# A minibinder against a DUF327 domain-containing protein

The target is a DUF327 domain-containing protein from Eubacteriales.

Target sequence: MKISSTGKNIGGKLTATPAKINKSKDFSTMLDMTKKQQQEYQVNQMIKKIKDAGERVKETLSVVDVNVYKQYIADFLKFVLGHCYSVSHAHGYQGVLSRVEIVNKELEELTRELLEEQKNTIAIARRIDGITGLLIDLHS

Starting binder: DDDDEEEIIEELEEIAEAVEEVKEEGDKEKFRKLIKSFRKVLKKIDEDGKPDLAMEFIPRVLKAVAIAMFYFSDSQ

All structures here are modeled, so every effect on binding is a prediction rather than a measurement.

## Around the target's Tyr85

Round 1 makes the binder replacements Glu17Ala, Lys43Gly, Pro59Met and Tyr71Leu. Lys43 rests on target Gln94 and Pro59 on target Gly82; the others make no steady contact. All told, the variant is predicted to bind far more strongly, and it becomes the reference, the design to beat. Met59 reaches target Leu81, Tyr85 and Tyr93, while binder Glu56 and Lys63 gain packing on target Tyr85 and Leu81, respectively. Trading a helix-straining proline for a flexible hydrophobic side chain plausibly helps, though no replacement is isolated.

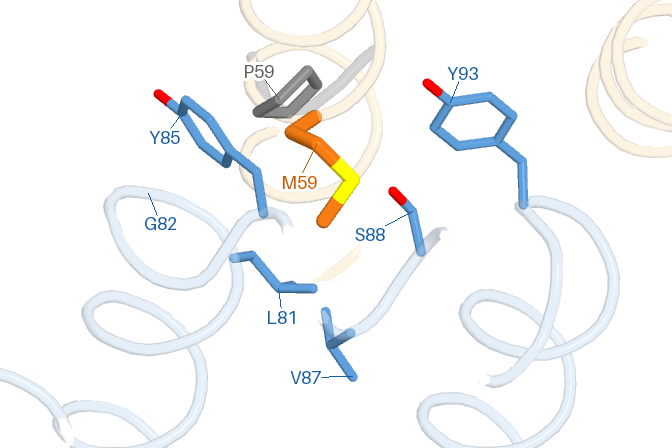
Pro59Met, with the old side chain gray, the new one orange, and target residues including Leu81, Tyr85 and Tyr93 blue. Dashes in these pictures mark polar contacts in a single prediction; the text goes by what most predictions agree on, which may be fewer bonds.

Round 2 tries Glu10Gln and Glu21Gln, where neither glutamate steadily touches the target. The variant loses a great deal of predicted affinity. The glutamines make no steady contact either, yet the binder docks differently; local contacts do not explain why.

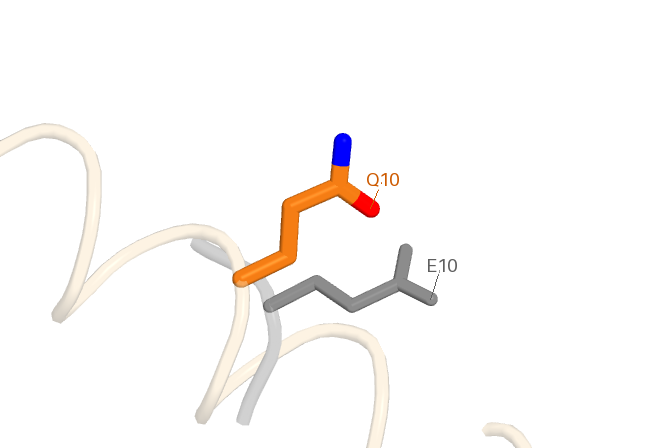
Glu10Gln, with the old binder laid onto the new pose and no target residue near enough to draw.

Round 3 combines Arg39Ser, Met55Gln, Arg60Glu and Ser73Asp. Arg39 engages target Gln94, Leu97, Ser98 and Glu101, Met55 lies on target Tyr85, Ser73 hydrogen-bonds to target Asn104 and Glu108, and Arg60 is free. Should these be adopted, the target is expected to be held about equally tightly, so the reference stays. Ser39 gives up the salt bridge to Glu101 and Asp73 sits near the like-charged Glu108, but Gln55 gains a hydrogen bond to target Ser88. Gains and losses may cancel.

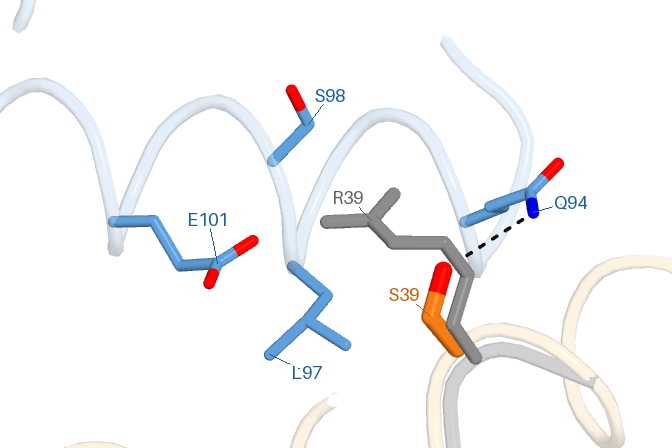
Arg39Ser beside target Gln94, Leu97, Ser98 and Glu101.

Round 4 pairs Lys63Ala with Phe70Ile. Lys63 lies against target Lys78 and Leu81, and Phe70 against target Ala74, Leu77 and Asn104. Predicted affinity is similar to that of the reference, which stays. Ala63 still touches Leu81, and Ile70 keeps Leu77 and Asn104 while reaching target Lys70 and Leu107, so smaller hydrophobic groups seem adequate in this background.

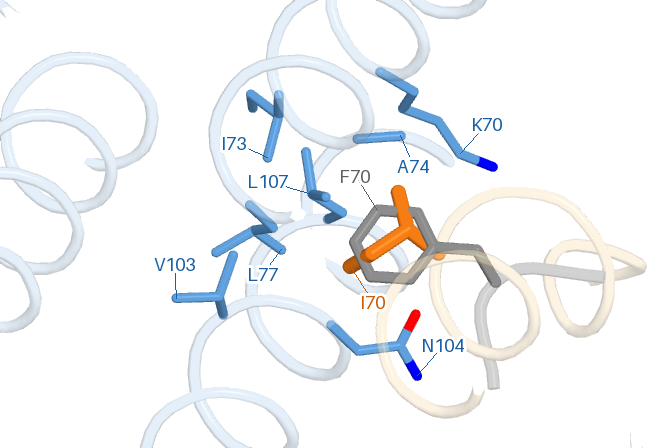
Phe70Ile among target Lys70, Leu77, Asn104 and Leu107.

Round 5 makes Met55Gln and Ile67Val, whose old side chains pack on target Tyr85 and Lys78, respectively. Modeled binding clearly improves, and both replacements enter the reference. Gln55 packs on target Tyr85 and Tyr93 and hydrogen-bonds to the Tyr85 backbone and Ser88, while Val67 stays on Lys78. An amide seems suited to this partly polar patch, though valine may share the credit.

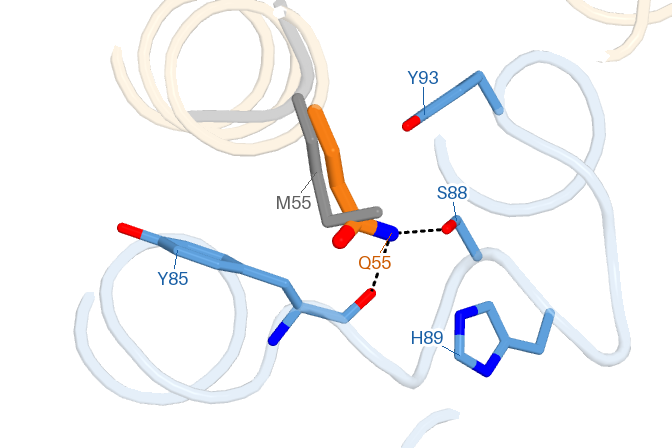
Met55Gln beside target Tyr85, Ser88, His89 and Tyr93.

## Along the binder's third helix

Round 6 brings Lys63Ala, Val65Thr, Ala66Leu and Asp74Gly. Lys63 packs as before, Val65 grazes target Leu97, Ala66 grazes target Leu81 and Val100, and Asp74 forms a salt bridge with target Lys70. Altogether, the variant is predicted to bind far more weakly. No reliable pose emerges, so crowding by leucine and helix loosening by glycine are only guesses.

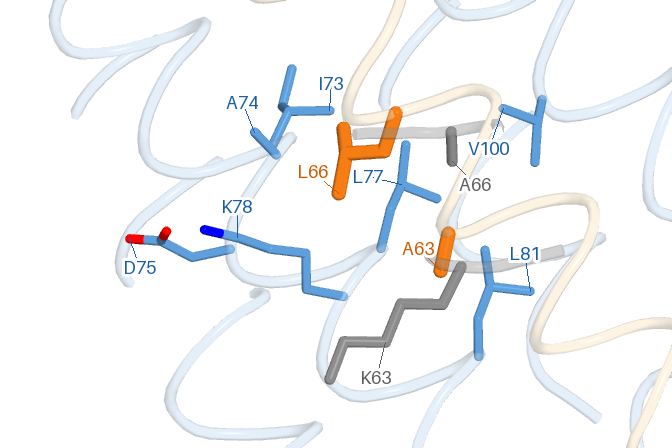
Ala66Leu and Lys63Ala, laid onto the earlier pose, near target Leu77, Lys78, Leu81 and Val100.

Round 7 shortens two side chains with Ile45Ala and Lys63Ala; Ile45 sits on target Tyr93, and Lys63 on target Lys78 and Leu81. The variant loses much of its computed affinity. Ala45 makes no steady contact, the binder shifts, and its Gln55 leaves target Tyr85 and Ser88. Removing hydrophobic support at both sites may let it slide.

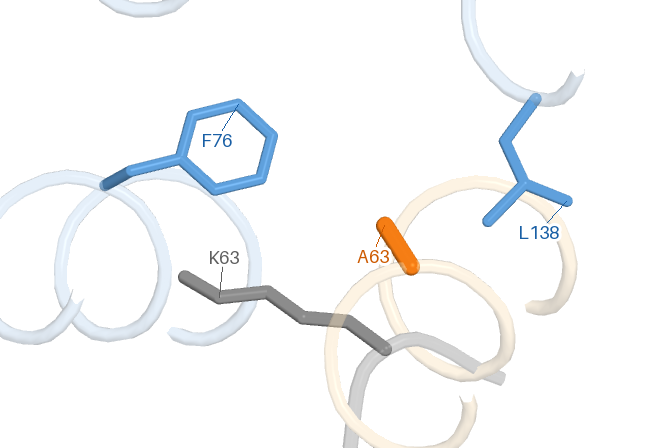
Lys63Ala near target Phe76 and Leu138, with the old binder laid onto the new pose.

Round 8 tries Ile35Tyr, Arg39Thr, Met69Tyr and Ser73Tyr. Ile35 brushes target Leu97 and Glu101, Arg39 pairs with that glutamate, Met69 covers target Val100, Glu101 and Asn104, and Ser73 bonds to target Asn104 and Glu108. With these adopted, the target would be held far more weakly, the model predicts. Tyr35 gains a hydrogen bond to Glu101, but Thr39 loses the salt bridge, Tyr69 misses Val100 and Tyr73 disengages. The rings may fit poorly where slimmer side chains lay.

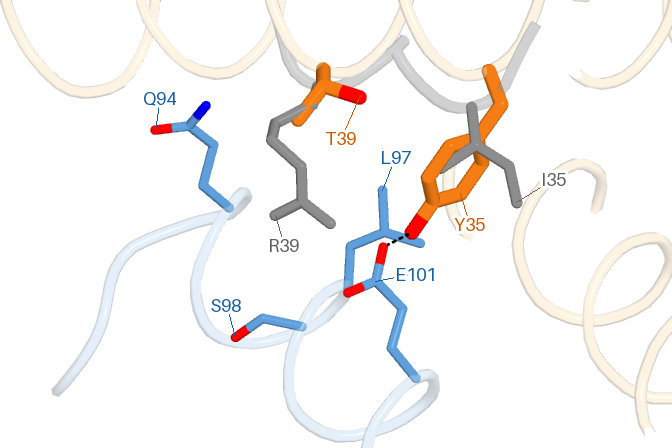
Arg39Thr and Ile35Tyr beside target Gln94, Leu97, Ser98 and Glu101.

Round 9 repeats Lys63Ala and Phe70Ile on the updated reference, where Lys63 touches target Lys78 and Leu81, and Phe70 touches target Leu77, Asn104 and Leu107. Predicted affinity is far lower, and the pose is uncertain. The pair was tolerated before the binder acquired Gln55 and Val67. Perhaps trimming positions 63, 67 and 70 together removes too much packing, but no contacts confirm this.

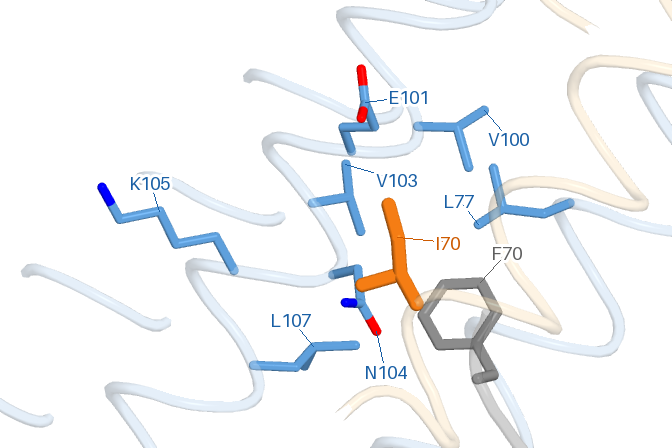
Phe70Ile, laid onto the earlier pose, near target Leu77, Asn104 and Leu107.

Round 10 makes Glu56Ala, Ile58Gln, Met69Thr and Phe70Tyr. The old residues pack, in order, on target Tyr85, Tyr93, Val100 and Leu77, among others. Modeled binding worsens sharply, with no convincing placement. Adding polar groups at hydrophobic contacts is a likely cost, since burying them means stripping away water.

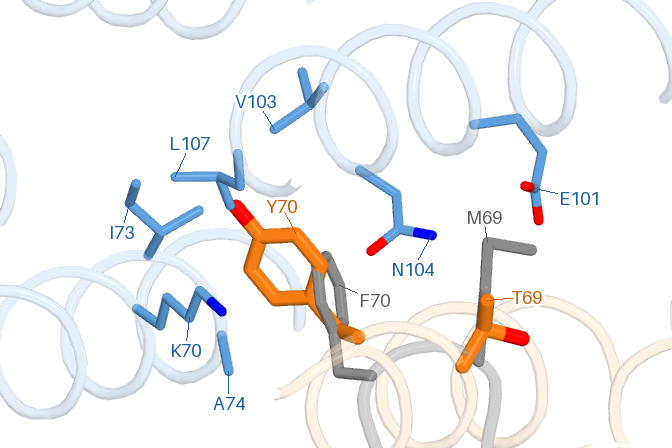
Phe70Tyr and Met69Thr near target Ile73, Glu101, Asn104 and Leu107.

## The binder's second helix and the target's Gln94

Round 11 pairs Ile35Leu with Arg39Asp. Ile35 skims target Leu97 and Glu101, while Arg39 packs on target Gln94 and Leu97, hydrogen-bonds to Ser98 and pairs with Glu101. On balance, the variant is predicted to bind no differently, and the reference stays. Leu35 skims the same residues, and Asp39 hydrogen-bonds to Gln94. The salt bridge is gone, as are binder Gln55's hydrogen bonds, so neither appears indispensable.

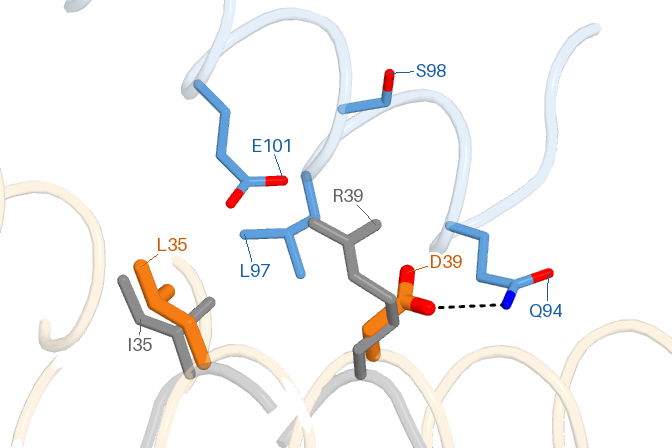
Arg39Asp and Ile35Leu beside target Gln94, Leu97, Ser98 and Glu101.

Round 12 tries Arg39Ala, Leu42His, Asp46Asn and Lys63Arg. Besides the Arg39 and Lys63 contacts, this alters Leu42, which lies on target Tyr93, Gln94 and Leu97, and Asp46, which hydrogen-bonds to the backbone of target Tyr93 and Gln94. The variant suffers a large loss of predicted affinity and finds no dependable pose. Histidine may be too polar for leucine's site, and asparagine a poorer backbone partner.

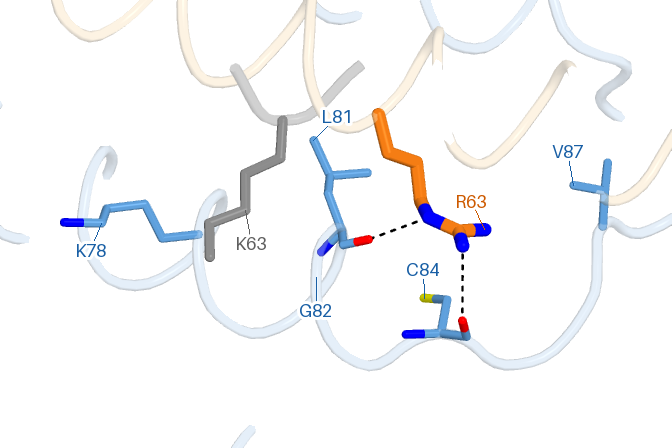
Lys63Arg near target Lys78, Leu81 and Gly82.

Round 13 combines Leu42His, Gln55Trp, Leu62Trp and Met69Thr. Leu42 and Leu62 both touch target Leu97, Gln55 bonds to target Tyr85 and Ser88, and Met69 covers target Val100. Should these be adopted, the expected hold on the target is far weaker. The model cannot place the binder with confidence; the tryptophans may simply be too bulky.

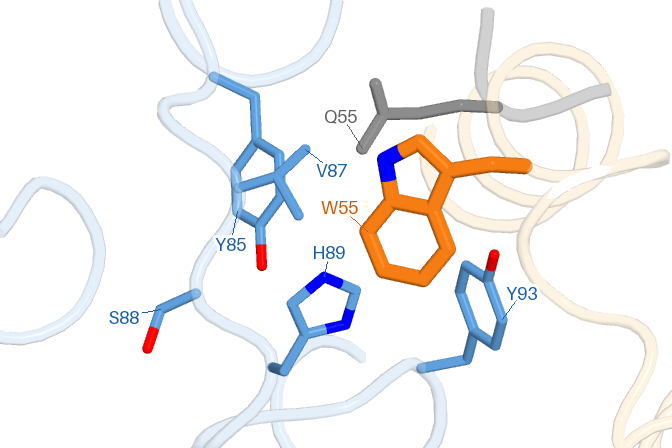
Gln55Trp beside target Tyr85, Ser88, His89 and Tyr93.

Round 14 makes Arg39Leu, Gly43Ala, Met59Leu and Met69Ile. Arg39 and, faintly, Gly43 touch target Gln94, Met59 spans target Leu81, Tyr85 and Tyr93, and Met69 lies along target Val100, Glu101 and Asn104. Computed affinity is far below the reference's, and the docking is unresolved. Branched side chains may lack methionine's reach, although any of these replacements could be responsible.

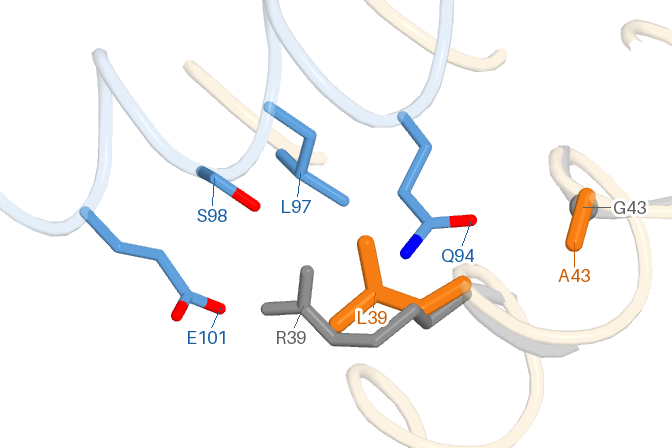
Arg39Leu and Gly43Ala beside target Gln94, Leu97, Ser98 and Glu101.

Round 15 brings Asp46Arg, Gln55Trp, Leu62Trp and Phe70Ile. Asp46 holds the backbone of target Tyr93 and Gln94, Gln55 meets target Tyr85, Leu62 covers target Val96 and Leu97, and Phe70 rests on target Leu77. Predicted binding worsens greatly, again without a trustworthy pose. Arginine's side chain cannot accept hydrogen bonds as aspartate's does, and the tryptophans remain suspects.

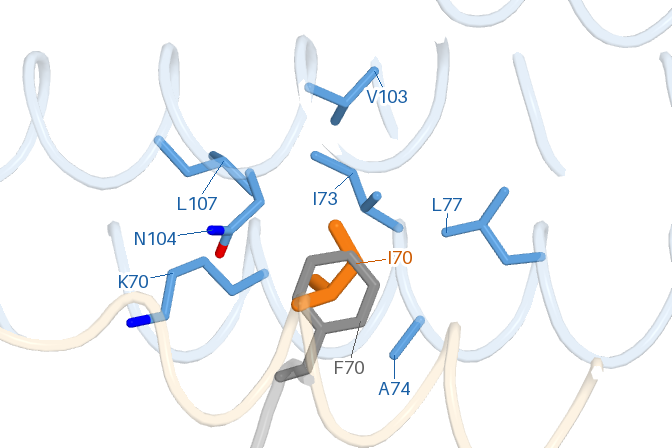
Phe70Ile among target Ile73, Leu77, Asn104 and Leu107.

## Charged and polar side chains at the rim

Round 16 reverses charges with Arg39Asp and Glu56Lys. Arg39 pairs with target Glu101, and Glu56 packs on target Tyr85. All told, the variant is predicted to bind far more weakly. Asp39 bonds to target Gln94, Lys56 makes no steady contact, and binder Gln55 leaves target Tyr85 altogether. Since Asp39 was tolerated in round 11, Lys56 or the combination is the likelier cause.

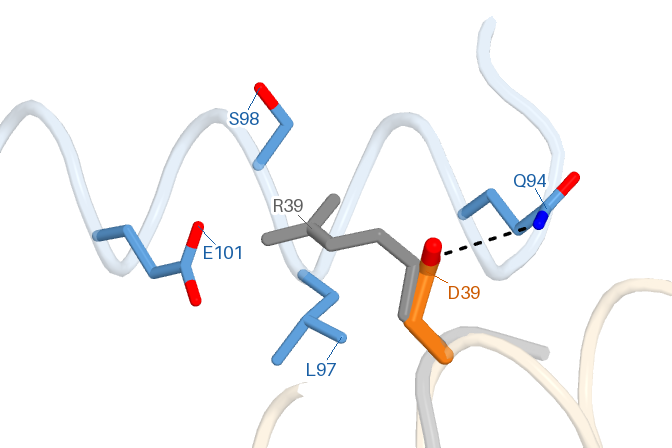
Arg39Asp beside target Gln94, Leu97, Ser98 and Glu101.

Round 17 pairs Arg39Asp with Ser73Asp, whose old residues bond to target Glu101 and to target Asn104 and Glu108, respectively. The variant's modeled affinity drops steeply. Asp73 finds a salt bridge with target Lys70 but loses serine's hydrogen bonds and sits close to Glu108. Each aspartate has been tolerated in another combination, so together they may put too much negative charge against an acidic stretch.

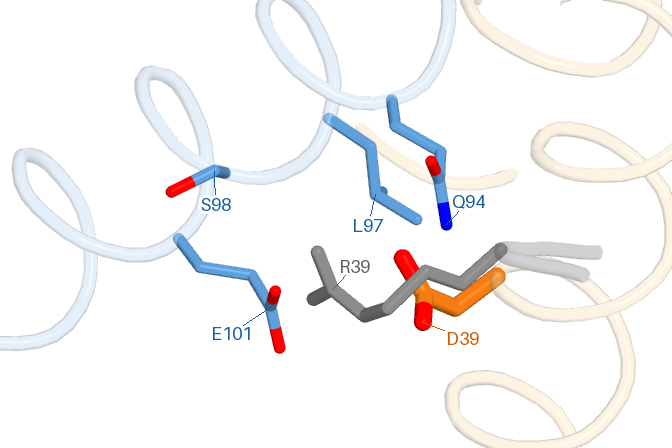
Arg39Asp with target Gln94, Leu97, Ser98 and Glu101.

Round 18 tries Arg39Asn, Glu56Lys, Met69Ile and Ser73Asp, at residues that touch target Glu101, Tyr85, Val100 and Glu108, respectively. With these adopted, the target is expected to be held far more weakly. Lys56 still packs on Tyr85, but Asn39 lacks the salt bridge, Ile69 retains only target Asn104, and Asp73 again faces Glu108. These losses probably add up.

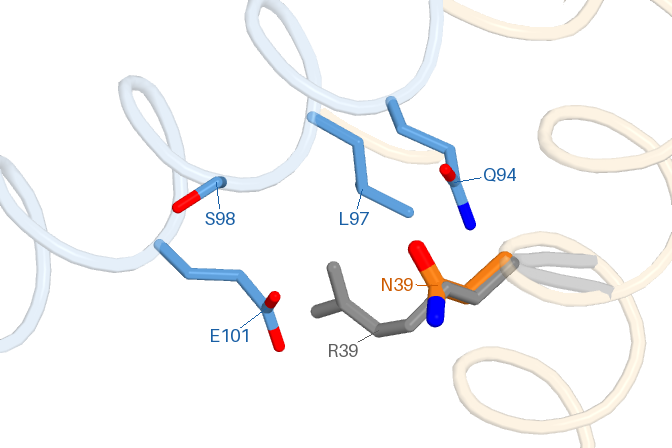
Arg39Asn beside target Gln94, Leu97, Ser98 and Glu101.

Round 19 makes Asp46Ser, Leu62Val, Ala66Ile and Asp74Asn. Asp46 bonds to the backbone of target Tyr93 and Gln94, Leu62 covers target Val96 and Leu97, Ala66 brushes target Leu81 and Val100, and Asp74 pairs with target Lys70. Predicted affinity is far lower than the reference's. Ile66 packs on Leu81 and Val100 and Asn74 hydrogen-bonds to Lys70, but Ser46 loses the backbone bonds, Val62 moves to Leu81, and binder Gln55 leaves target Tyr85. The added packing apparently cannot compensate.

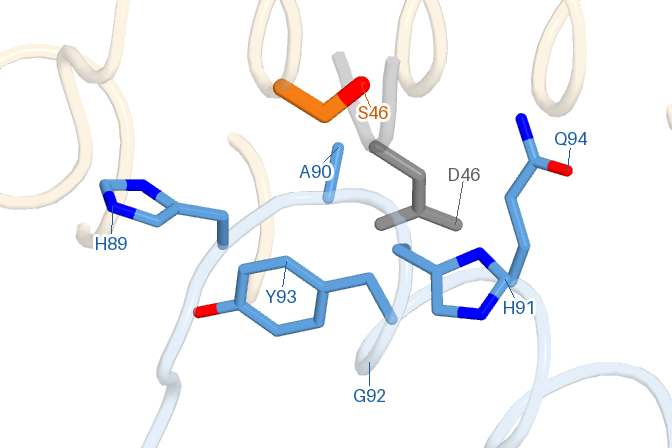
Asp46Ser near target Ala90, Gly92, Tyr93 and Gln94.

## What the target wants

The best design comes from round 5 and carries Glu17Ala, Lys43Gly, Met55Gln, Pro59Met, Ile67Val and Tyr71Leu. Its interface is modeled confidently, and it is predicted to bind far better than the starting binder.

Final sequence: DDDDEEEIIEELEEIAAAVEEVKEEGDKEKFRKLIKSFRKVLGKIDEDGKPDLAQEFIMRVLKAVAVAMFLFSDSQ

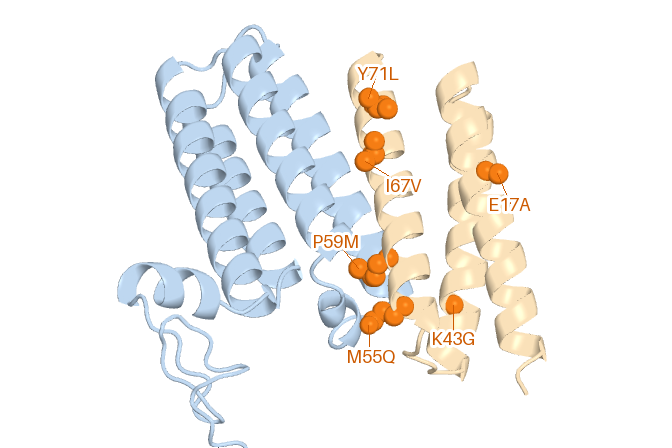
The final complex, with the target pale blue, the binder pale orange, and side chains that differ from the start as orange spheres.

The predictions favor hydrophobic cover for target Tyr93 and Leu97 from binder Phe38, Leu42, Ile45, Ile58 and Leu62. They favor a long, flexible Met59 across target Leu81, Tyr85 and Tyr93, with the amide of Gln55 alongside. Further along, binder Lys63 and Val67 pack on target Lys78, Met69 on target Val100, and Phe70 on target Leu77 and Leu107.

Around this core, the favored design has Asp46 accepting hydrogen bonds from the target backbone, a small neutral Ser73 by target Asn104 and Glu108, and Asp74 opposite target Lys70. Binder Arg39 complements target Glu101, though it is sometimes replaceable.

The predictions argue against polar or very bulky residues in the hydrophobic core, trimming several packing side chains at once, and accumulating negative charge opposite target Glu101 and Glu108. Because the replacements come in groups, these preferences are inferences, and a change tolerated in one background may be costly in another.